Researcher: The target is tRNA wybutosine-synthesis domain-containing protein, and the first running best is the starting binder itself.

Target sequence: MLDRPANKDFWERLLKSLEIMNSFSCRKVIRLTMVKGYNMKNPEGYAKLINIANPDFVELKAYMHVGESRKRLPREAMPFHEDVKEFAEKVSELSGYPYKDEQKESRVVLLARK

Starting binder sequence: QPVLPPILLRLDNGEGVPPLSIGPFRDEDAERTTRFVLSWIRKEPPRPSSPEDEEKFEALARLVAPYQPDQ

Predicted complex (target, then binder):
């Protein structure tokens, strides 16, 4: 599902994008959509990306099995809020971005720069 | 390297700039989470962009354009 045959160019562009993001004077948010069984691993890697971009907020939210996304991913890929929160706590510790708030109904956890 | 999630990059400069989406698919249930995060951001006045930020935004948009999600 998340296969990236051109990943070399993509990762280079992503890193440059995060460096540019760090240079903005305005407030910045990164949202990461978590997909169970696919991208809820290696929280250290996420922490490194966050620290490159230095956003004001990071939101980690569950993939929601709705609309056109139902054609791409199975329903089992939709995390429970508790799955998202557990992963967000690891990212929080490793990135230095403290937990700020959450909304269970939307399956989202918010981290914020100190 | 982490497996890349769908990523949304939002800039809050008070001018209503649309966010940039990156990834293999669009996160279609984004409205509720957007309202949630905006409620936090809007507790403080927006931090305006500097004059240099316009070129930086264009560079950012160009960098991510090949990787924006399908419809």
């Amino acid at each position: 599902m998340l296969d990236r045959p051109a990943n070399k160019d993509f990762w280079e562009r992503l890193l440059k994008s995060l460096e540019i993001m760090n240079s903005f004077s305005c407030r910045k948010v990164i949202r990461l959509t978590m997909v169970k069984g696919y991208n809820m691993k290696n929280p250290e890697g996420y922490a490194k990306l966050i620290n490159i971009a230095n956003p004001d907020f990071v939101e980690l939210k569950a993939y929601m099995h709705v609309g056109e996304s139902r054609k791409r991913l199975p329903r089992e890929a939709m995390p429970f809020h508790e799955d998202v929160k557990e992963f967000a706590e690891k990212v929080s510790e490793l990135s230095g971005y403290p937990y700020k708030d959450e909304q269970k109904e939307s399956r989202v956890v918010l981290l914020a720069r100190k | 390297q982490p497996v890349l999630p769908p990523i949304l990059l939002r800039l809050d400069n008070g001018e209503g700039v649309p966010p940039l989406s990156i990834g293999p698919f669009r996160d279609e249930d984004a409205e509720r989470t957007t309202r949630f995060v905006l409620s936090w951001i809007r507790k403080e006045p927006p931090r305006p962009s500097s004059p240099e930020d316009e070129e930086k935004f264009e560079a950012l948009a160009r960098l991510v354009a090949p990787y924006q999600p399908d419809q």

Every structure and effect discussed here is a structural model's prediction: likely, but computed rather than measured, and unverified.

Take Y to F at position 67 first. Y67 sits in the binder's C-terminal loop, where its side chain hydrogen-bonds to the target's D9 and to the backbone of F10, and lies against F10 and R13. Could you kindly advise me whether this replacement weakens or strengthens the grip of the binder on the target?

Modeller: Neither; the predicted grip is essentially unchanged, so the running best stays as it is. F67 keeps its contact with F10 and R13 but loses both hydrogen bonds, since phenylalanine has no hydroxyl. The aromatic contact probably matters more here than the polar ones.

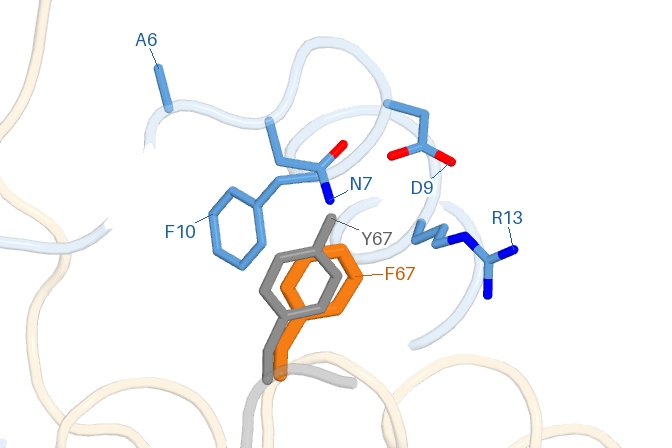
Y to F at position 67, with the old side chain in gray, the new one in orange and target residues A6, N7, D9, F10 and R13 in blue. In every panel, a dashed line is a polar contact in that particular model; some don't hold up in repeat predictions, and the text doesn't count them.

Researcher: Say we engineered R to Q at position 47 into the binder. R47 is in the loop between the two helices. It touches the target's C26 and R27 and forms a salt bridge with D56, but it also sits near two like charges, R27 and R113. Gain, loss, or no real change in binding?

Modeller: No real change is predicted, and R47 stays. Q47 touches only C26, and the neighboring P48 loses a backbone hydrogen bond to S25. Glutamine gives up the salt bridge but also removes the repulsion from two arginines, and those effects may roughly cancel.

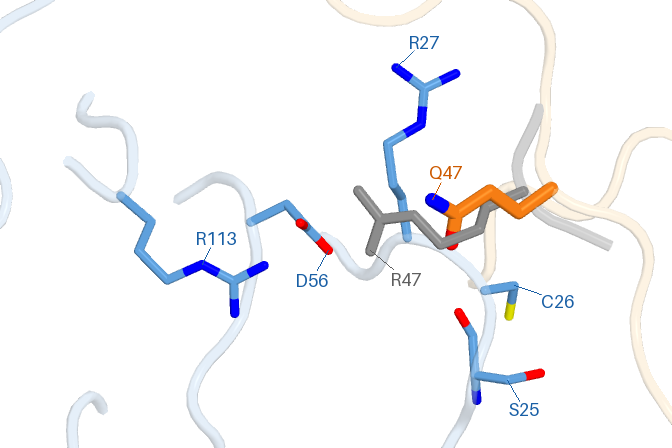
R to Q at position 47, with target residues S25, C26, R27, D56 and R113.

Researcher: Next is Q to M at position 1, the binder's first residue, which rests against the target's W11. Can the Q1M variant out-bind the running best?

Modeller: No, the prediction is a tie, and the running best is kept. M1 rests against W11 just as Q1 did. With the one contact preserved, swapping a polar chain for a greasy one seems to matter little at this end of the binder.

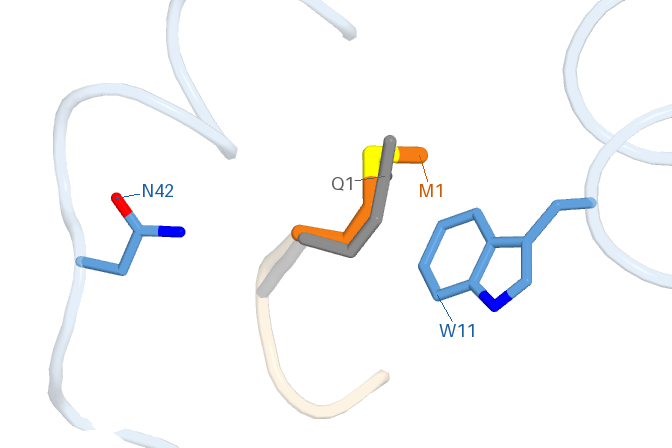
Q to M at position 1, with target residues W11 and N42.

Researcher: Now T to S at position 33, in helix 1. T33 hydrogen-bonds to the target's R31 and sits against K61 and V108. Characterise the binding outcome of this replacement.

Modeller: Improved binding, by prediction, so S33 is carried forward. It still sits against K61 and V108, but its hydrogen bond now goes to E59 instead of R31. Elsewhere D29 reaches V66, R32 reaches E105 and V37 reaches L110, while Q1 and P2 lose contacts with W11, G45 and Y46. Serine keeps the hydroxyl and drops a methyl group, and the smaller side chain may let the helix settle better.

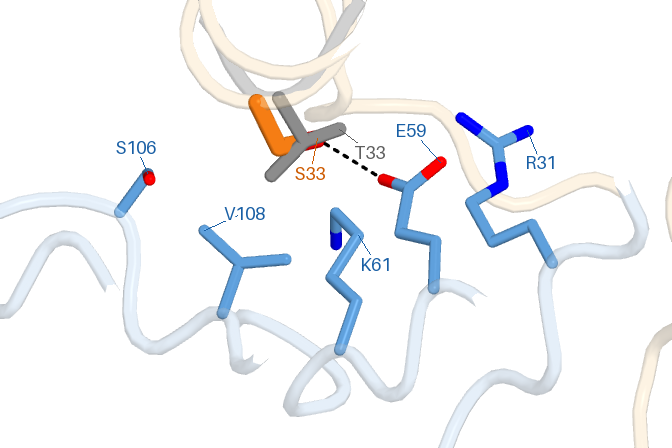
T to S at position 33, with target residues R31, E59, K61, S106 and V108.

Researcher: With S33 in place, consider P to R at position 6, in the N-terminal loop. P6 shares a backbone-to-backbone hydrogen bond with the target's T33 and also touches that residue. Explain whether the variant gains or loses affinity for the target compared with the running best.

Modeller: Neither; affinity is predicted to be conserved, and P6 remains. R6 keeps both the backbone hydrogen bond and the contact with T33. Its added positive charge finds no acidic partner on the target, which may be why the longer side chain brings no benefit.

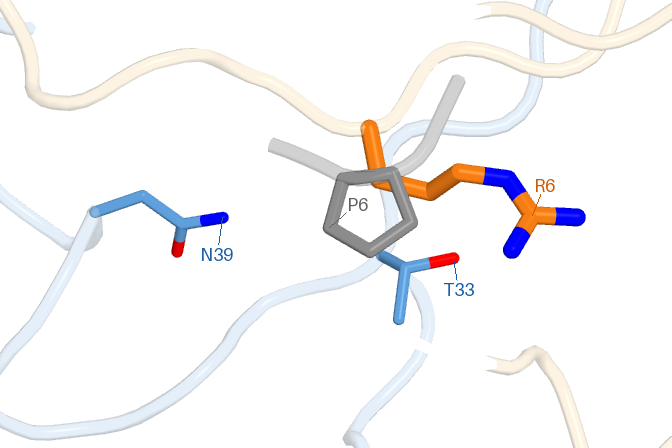
P to R at position 6, with target residues T33 and N39.

Researcher: Could you kindly advise me whether I to F at position 41 weakens or strengthens the grip of this binder on the target? I41 lies in helix 1, against the target's V29 and F57.

Modeller: It weakens it, and the predicted drop is large, so I41 stays. F41 still meets V29 and F57, and its backbone even gains a hydrogen bond to R27. Nearby, though, V37 loses V29 and D27 loses its contact with T33. The larger ring may be too bulky for this spot, although the listed contacts alone don't account for so big a fall.

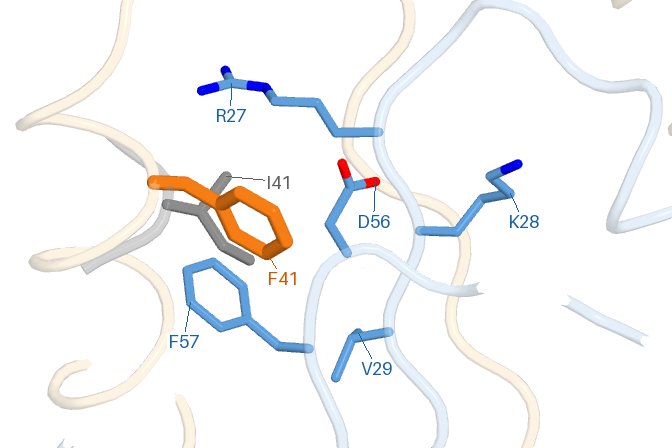
I to F at position 41, with target residues R27, K28, V29, D56 and F57.

Researcher: Back to position 67, this time Y to K. In the running best, Y67 hydrogen-bonds to the backbones of the target's A6 and F10 and lies against F10 and R13. Say we engineered this replacement into the binder. Gain, loss, or no real change in binding?

Modeller: A loss is predicted, so Y67 stays. K67 holds no lasting contact with the target. R32 also lets go of E105 and S106, and I7 loses L14, while I22 picks up L14. Lysine has no aromatic ring to set against F10, and its positive charge is a poor match for R13. Since phenylalanine was tolerated here, the ring looks like the feature to keep.

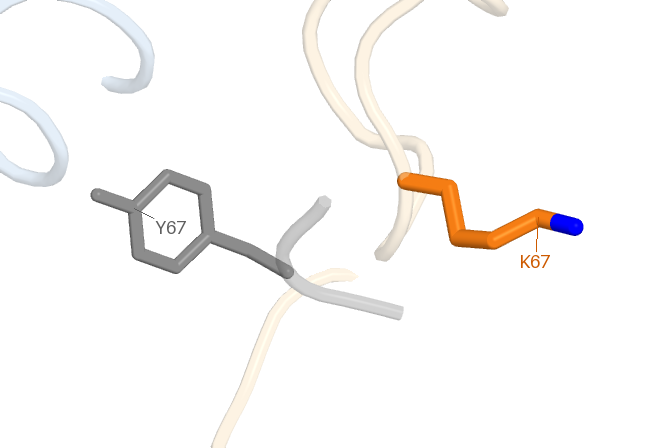
Y to K at position 67, with the old binder laid onto the new pose and no target residue close enough to be drawn.

Researcher: Next, a pair: A to P at position 30 and P to V at position 66. A30 is near the start of helix 1, only lightly in contact with the target's R31 and K61. P66 is in the C-terminal loop, against P5. Can this variant out-bind the running best?

Modeller: No, it is predicted to fall far short, and neither replacement is kept. The model can't place the variant reliably on the target, so there are no new contacts to interpret. Proline restricts the backbone and could disturb the helix, but the pair was not separated, so the blame can't be assigned to either position.

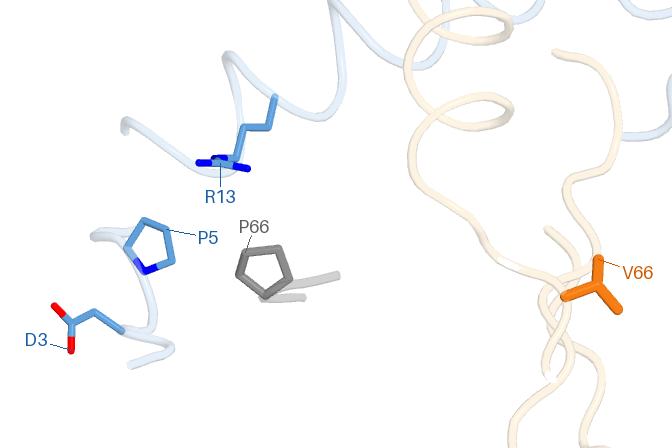
P to V at position 66, with the variant laid onto the earlier design's pose and target residues D3, P5 and R13.

Researcher: Characterise the binding outcome of F to R at position 36. F36 is in helix 1, where its ring covers the target's D101, E102, Q103 and V108.

Modeller: Badly impaired binding, according to the prediction; F36 stays. R36 manages only a slight contact with S106. D27 loses its salt bridge with K61, though D29 forms one in its place. Two acidic residues lie close to this position, yet the arginine pairs with neither, so the likeliest cost is the broad hydrophobic contact that the phenylalanine supplied.

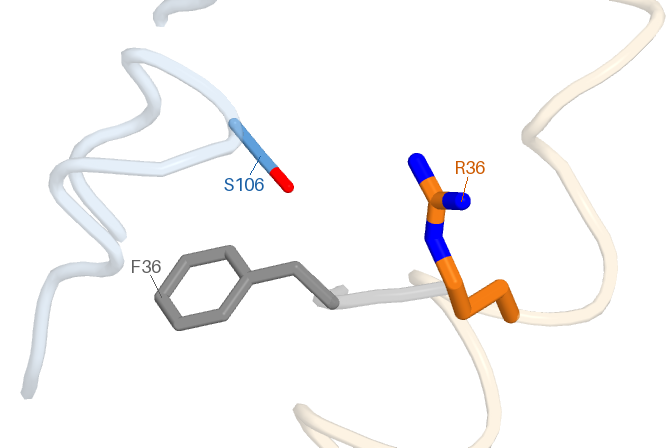
F to R at position 36, with the old binder laid onto the new pose and target residue S106.

Researcher: Then L to I at position 8, in the N-terminal loop. L8 shares a backbone-to-backbone hydrogen bond with the target's R31 and rests against it. Explain whether the variant gains or loses affinity compared with the running best.

Modeller: It is predicted to lose affinity, so L8 is retained. I8 keeps both the hydrogen bond and the contact with R31, and the only listed loss is F25's touch on R72, some way off. The contacts don't really explain this result.

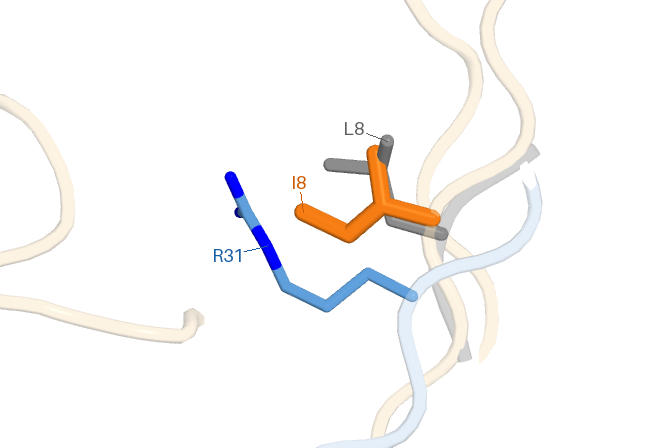
L to I at position 8, with target residue R31.

Researcher: What about D to L at position 27, in the loop just before helix 1? D27 forms a salt bridge with the target's K61, hydrogen-bonds to T33 and touches both. Could you kindly advise me whether this weakens or strengthens the grip?

Modeller: It weakens it, by prediction, and D27 stays. L27 has no lasting contact with the target. S33 switches its hydrogen bond from E59 back to R31, and R32 loses E105, while F36 gains L110. Leucine can't replace a negative charge facing a lysine, which is probably the main cost.

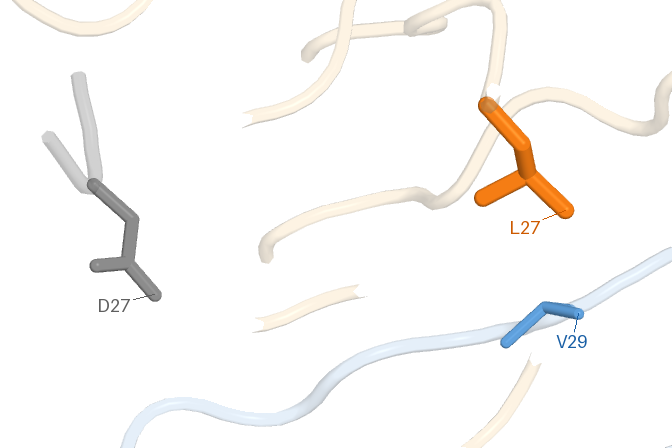
D to L at position 27, with the old binder laid onto the new pose and target residue V29.

Researcher: Say we engineered A to V at position 59 into the binder. A59 is in helix 2 and just grazes the target's I20. Gain, loss, or no real change in binding?

Modeller: No real change is predicted, so A59 stays. V59 does make a fuller contact with I20, and Q1 and F25 pick up W11 and L2. Against that, R47 loses its salt bridge with D56. The extra greasy contact may simply be offset by that loss.

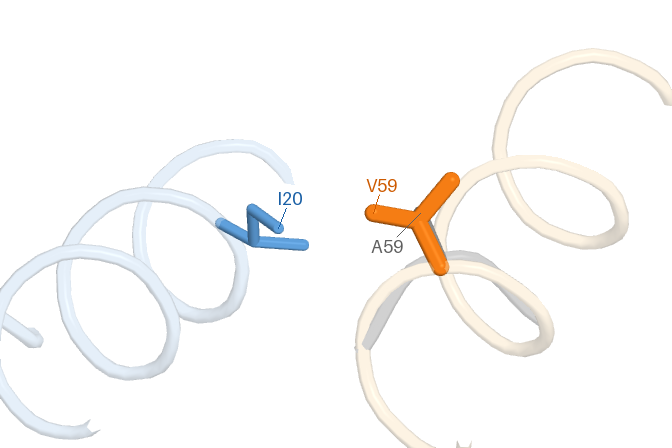
A to V at position 59, with target residue I20.

Researcher: One residue along helix 2 is L60, which lies against the target's S17 and F24. Can the L to I variant at position 60 out-bind the running best?

Modeller: Yes, it is predicted to, and I60 joins S33 in the running best. I60 keeps S17 and F24 and adds I20 and M21. Q1, P2 and V3 also regain contacts around W11, G45 and Y46, while F25, V37 and K56 each lose one. The likely reason is that isoleucine's differently branched side chain meets more of this hydrophobic patch.

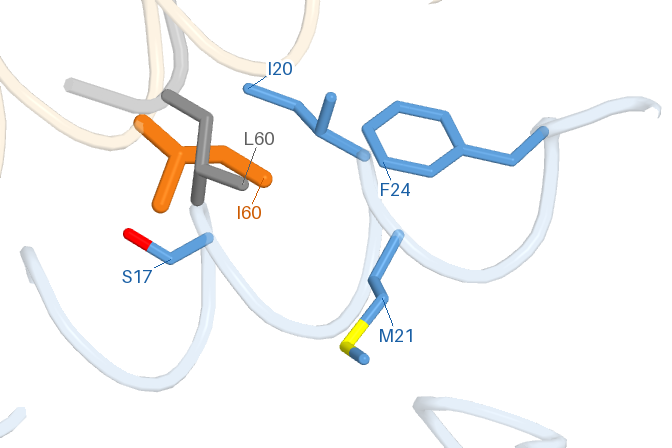
L to I at position 60, with target residues S17, I20, M21 and F24.

Researcher: Also in helix 2, K56 touches the target's I20 and F24 and hydrogen-bonds to S23, both to its backbone and to the residue's side chain. Characterise the binding outcome of K to A at position 56.

Modeller: Unchanged binding, as far as the prediction goes, and K56 is kept. A56 touches only F24, and the hydrogen bonds to S23 are gone. F25 regains R72 and Y67 gains a hydrogen bond to N7. The lysine's polar contacts seem to add little overall, or these gains make up for them.

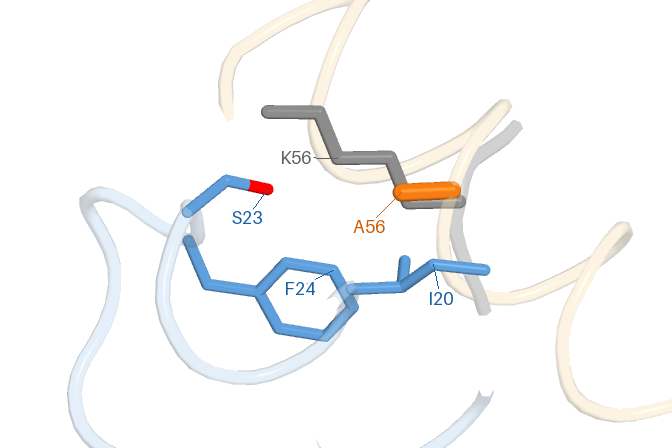
K to A at position 56, with target residues I20, S23 and F24.

Researcher: Another pair: I to M at position 22 and P to I at position 66. I22, in strand 2, lies against the target's F10, and P66 has only a faint contact with R13. Explain whether the variant gains or loses affinity compared with the running best.

Modeller: It is predicted to lose a great deal of affinity, so I22 and P66 both stay. Again the model finds no reliable placement, which leaves no contacts to compare. Both variants that replace P66 fail badly, but each carries a second replacement, so P66 is a suspect rather than a proven cause.

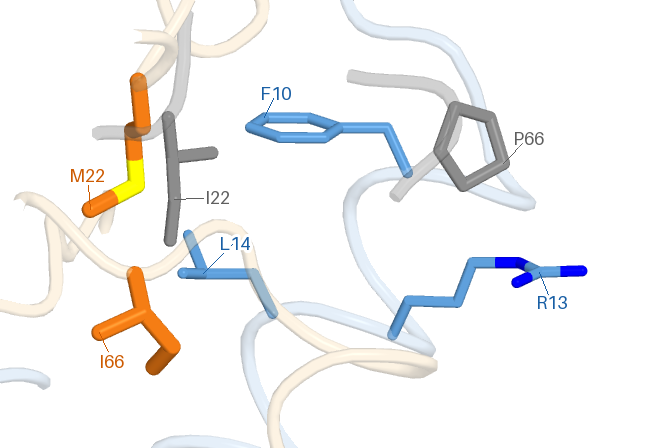
I to M at position 22 and P to I at position 66, with the variant laid onto the earlier design's pose and target residues F10, R13 and L14.

Researcher: Now L to Y at position 4 together with R to Y at position 47. L4, in the N-terminal loop, rests against the target's F10. R47 touches R27 and sits near the like charges of R27 and R113. Could you kindly advise me whether the pair weakens or strengthens the grip?

Modeller: It weakens it, by prediction, and neither tyrosine is kept. Y4 still meets F10 and Y47 still meets R27, but Q1, P2 and V3 lose W11, G45 and N39. Perhaps the bulkier side chains disturb the N-terminal stretch. Glutamine at position 47 was neutral on its own, in an earlier background, but that doesn't settle which tyrosine does the harm.

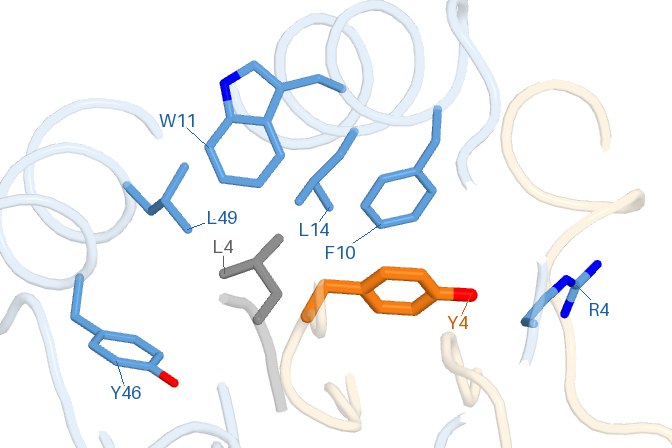
L to Y at position 4, with target residues R4, F10, W11, L14, Y46 and L49.

Researcher: Consider I to V at position 7 with P to F at position 19. I7, in the N-terminal loop, touches the target's L14. P19, in strand 2, has no lasting contact. Say we engineered both into the binder. Gain, loss, or no real change in binding?

Modeller: A gain is predicted, and both replacements are carried forward. The binder shifts on the target. V7 has no lasting contact, whereas F19 lies against V29 and R31. L9 now reaches F10 and L14, and V17 reaches K28, while Q1, P2 and V3 lose W11, G45 and N39. F19's new hydrophobic contact is a plausible contributor, but the pair was never split.

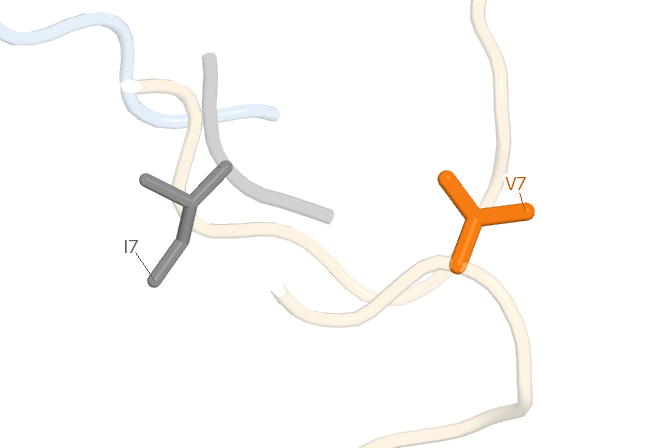
I to V at position 7, with the old binder laid onto the new pose and no target residue close enough to be drawn.

Researcher: Which design is the overall best, and how does it compare with the start?

Modeller: It is this last variant, carrying V7, F19, S33 and I60, and it is predicted to bind far better than the starting binder.

Final binder sequence: QPVLPPVLLRLDNGEGVPFLSIGPFRDEDAERSTRFVLSWIRKEPPRPSSPEDEEKFEAIARLVAPYQPDQ

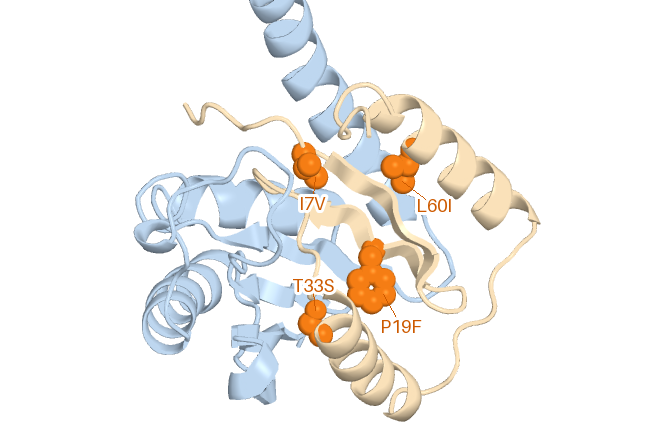
The whole final complex, with the target in pale blue, the binder in pale orange and the side chains that differ from the start as orange spheres.

Researcher: What, then, does this target want from a binder?

Modeller: The predictions favor a hydrophobic face on helix 1, with F36 over D101, E102, Q103 and V108, and I41 against F57. Arginine at 36 and phenylalanine at 41 both cost heavily, so neither charge at the first nor extra bulk at the second is advised. Beside them, a small hydroxyl at 33 and a negative charge at 27, facing K61, are favored.

On helix 2, isoleucine at 60 suits the patch formed by S17, I20, M21 and F24. Position 67 wants an aromatic ring against F10 and R13; the hydroxyl is optional, and lysine is a poor choice. Leucine is preferred at 8, for reasons the contacts don't show.

In the final pose, strand 2 pairs with the target's V29, R31 and T33 through backbone hydrogen bonds, and F19 adds hydrophobic cover there, though its share of the gain is unproven. Positions 1, 6, 56 and 59 tolerated the single replacements tried, as did 47 with glutamine. Changes at 66 call for caution, since both pairs that included one failed, but only a single replacement there could show whether P66 itself matters.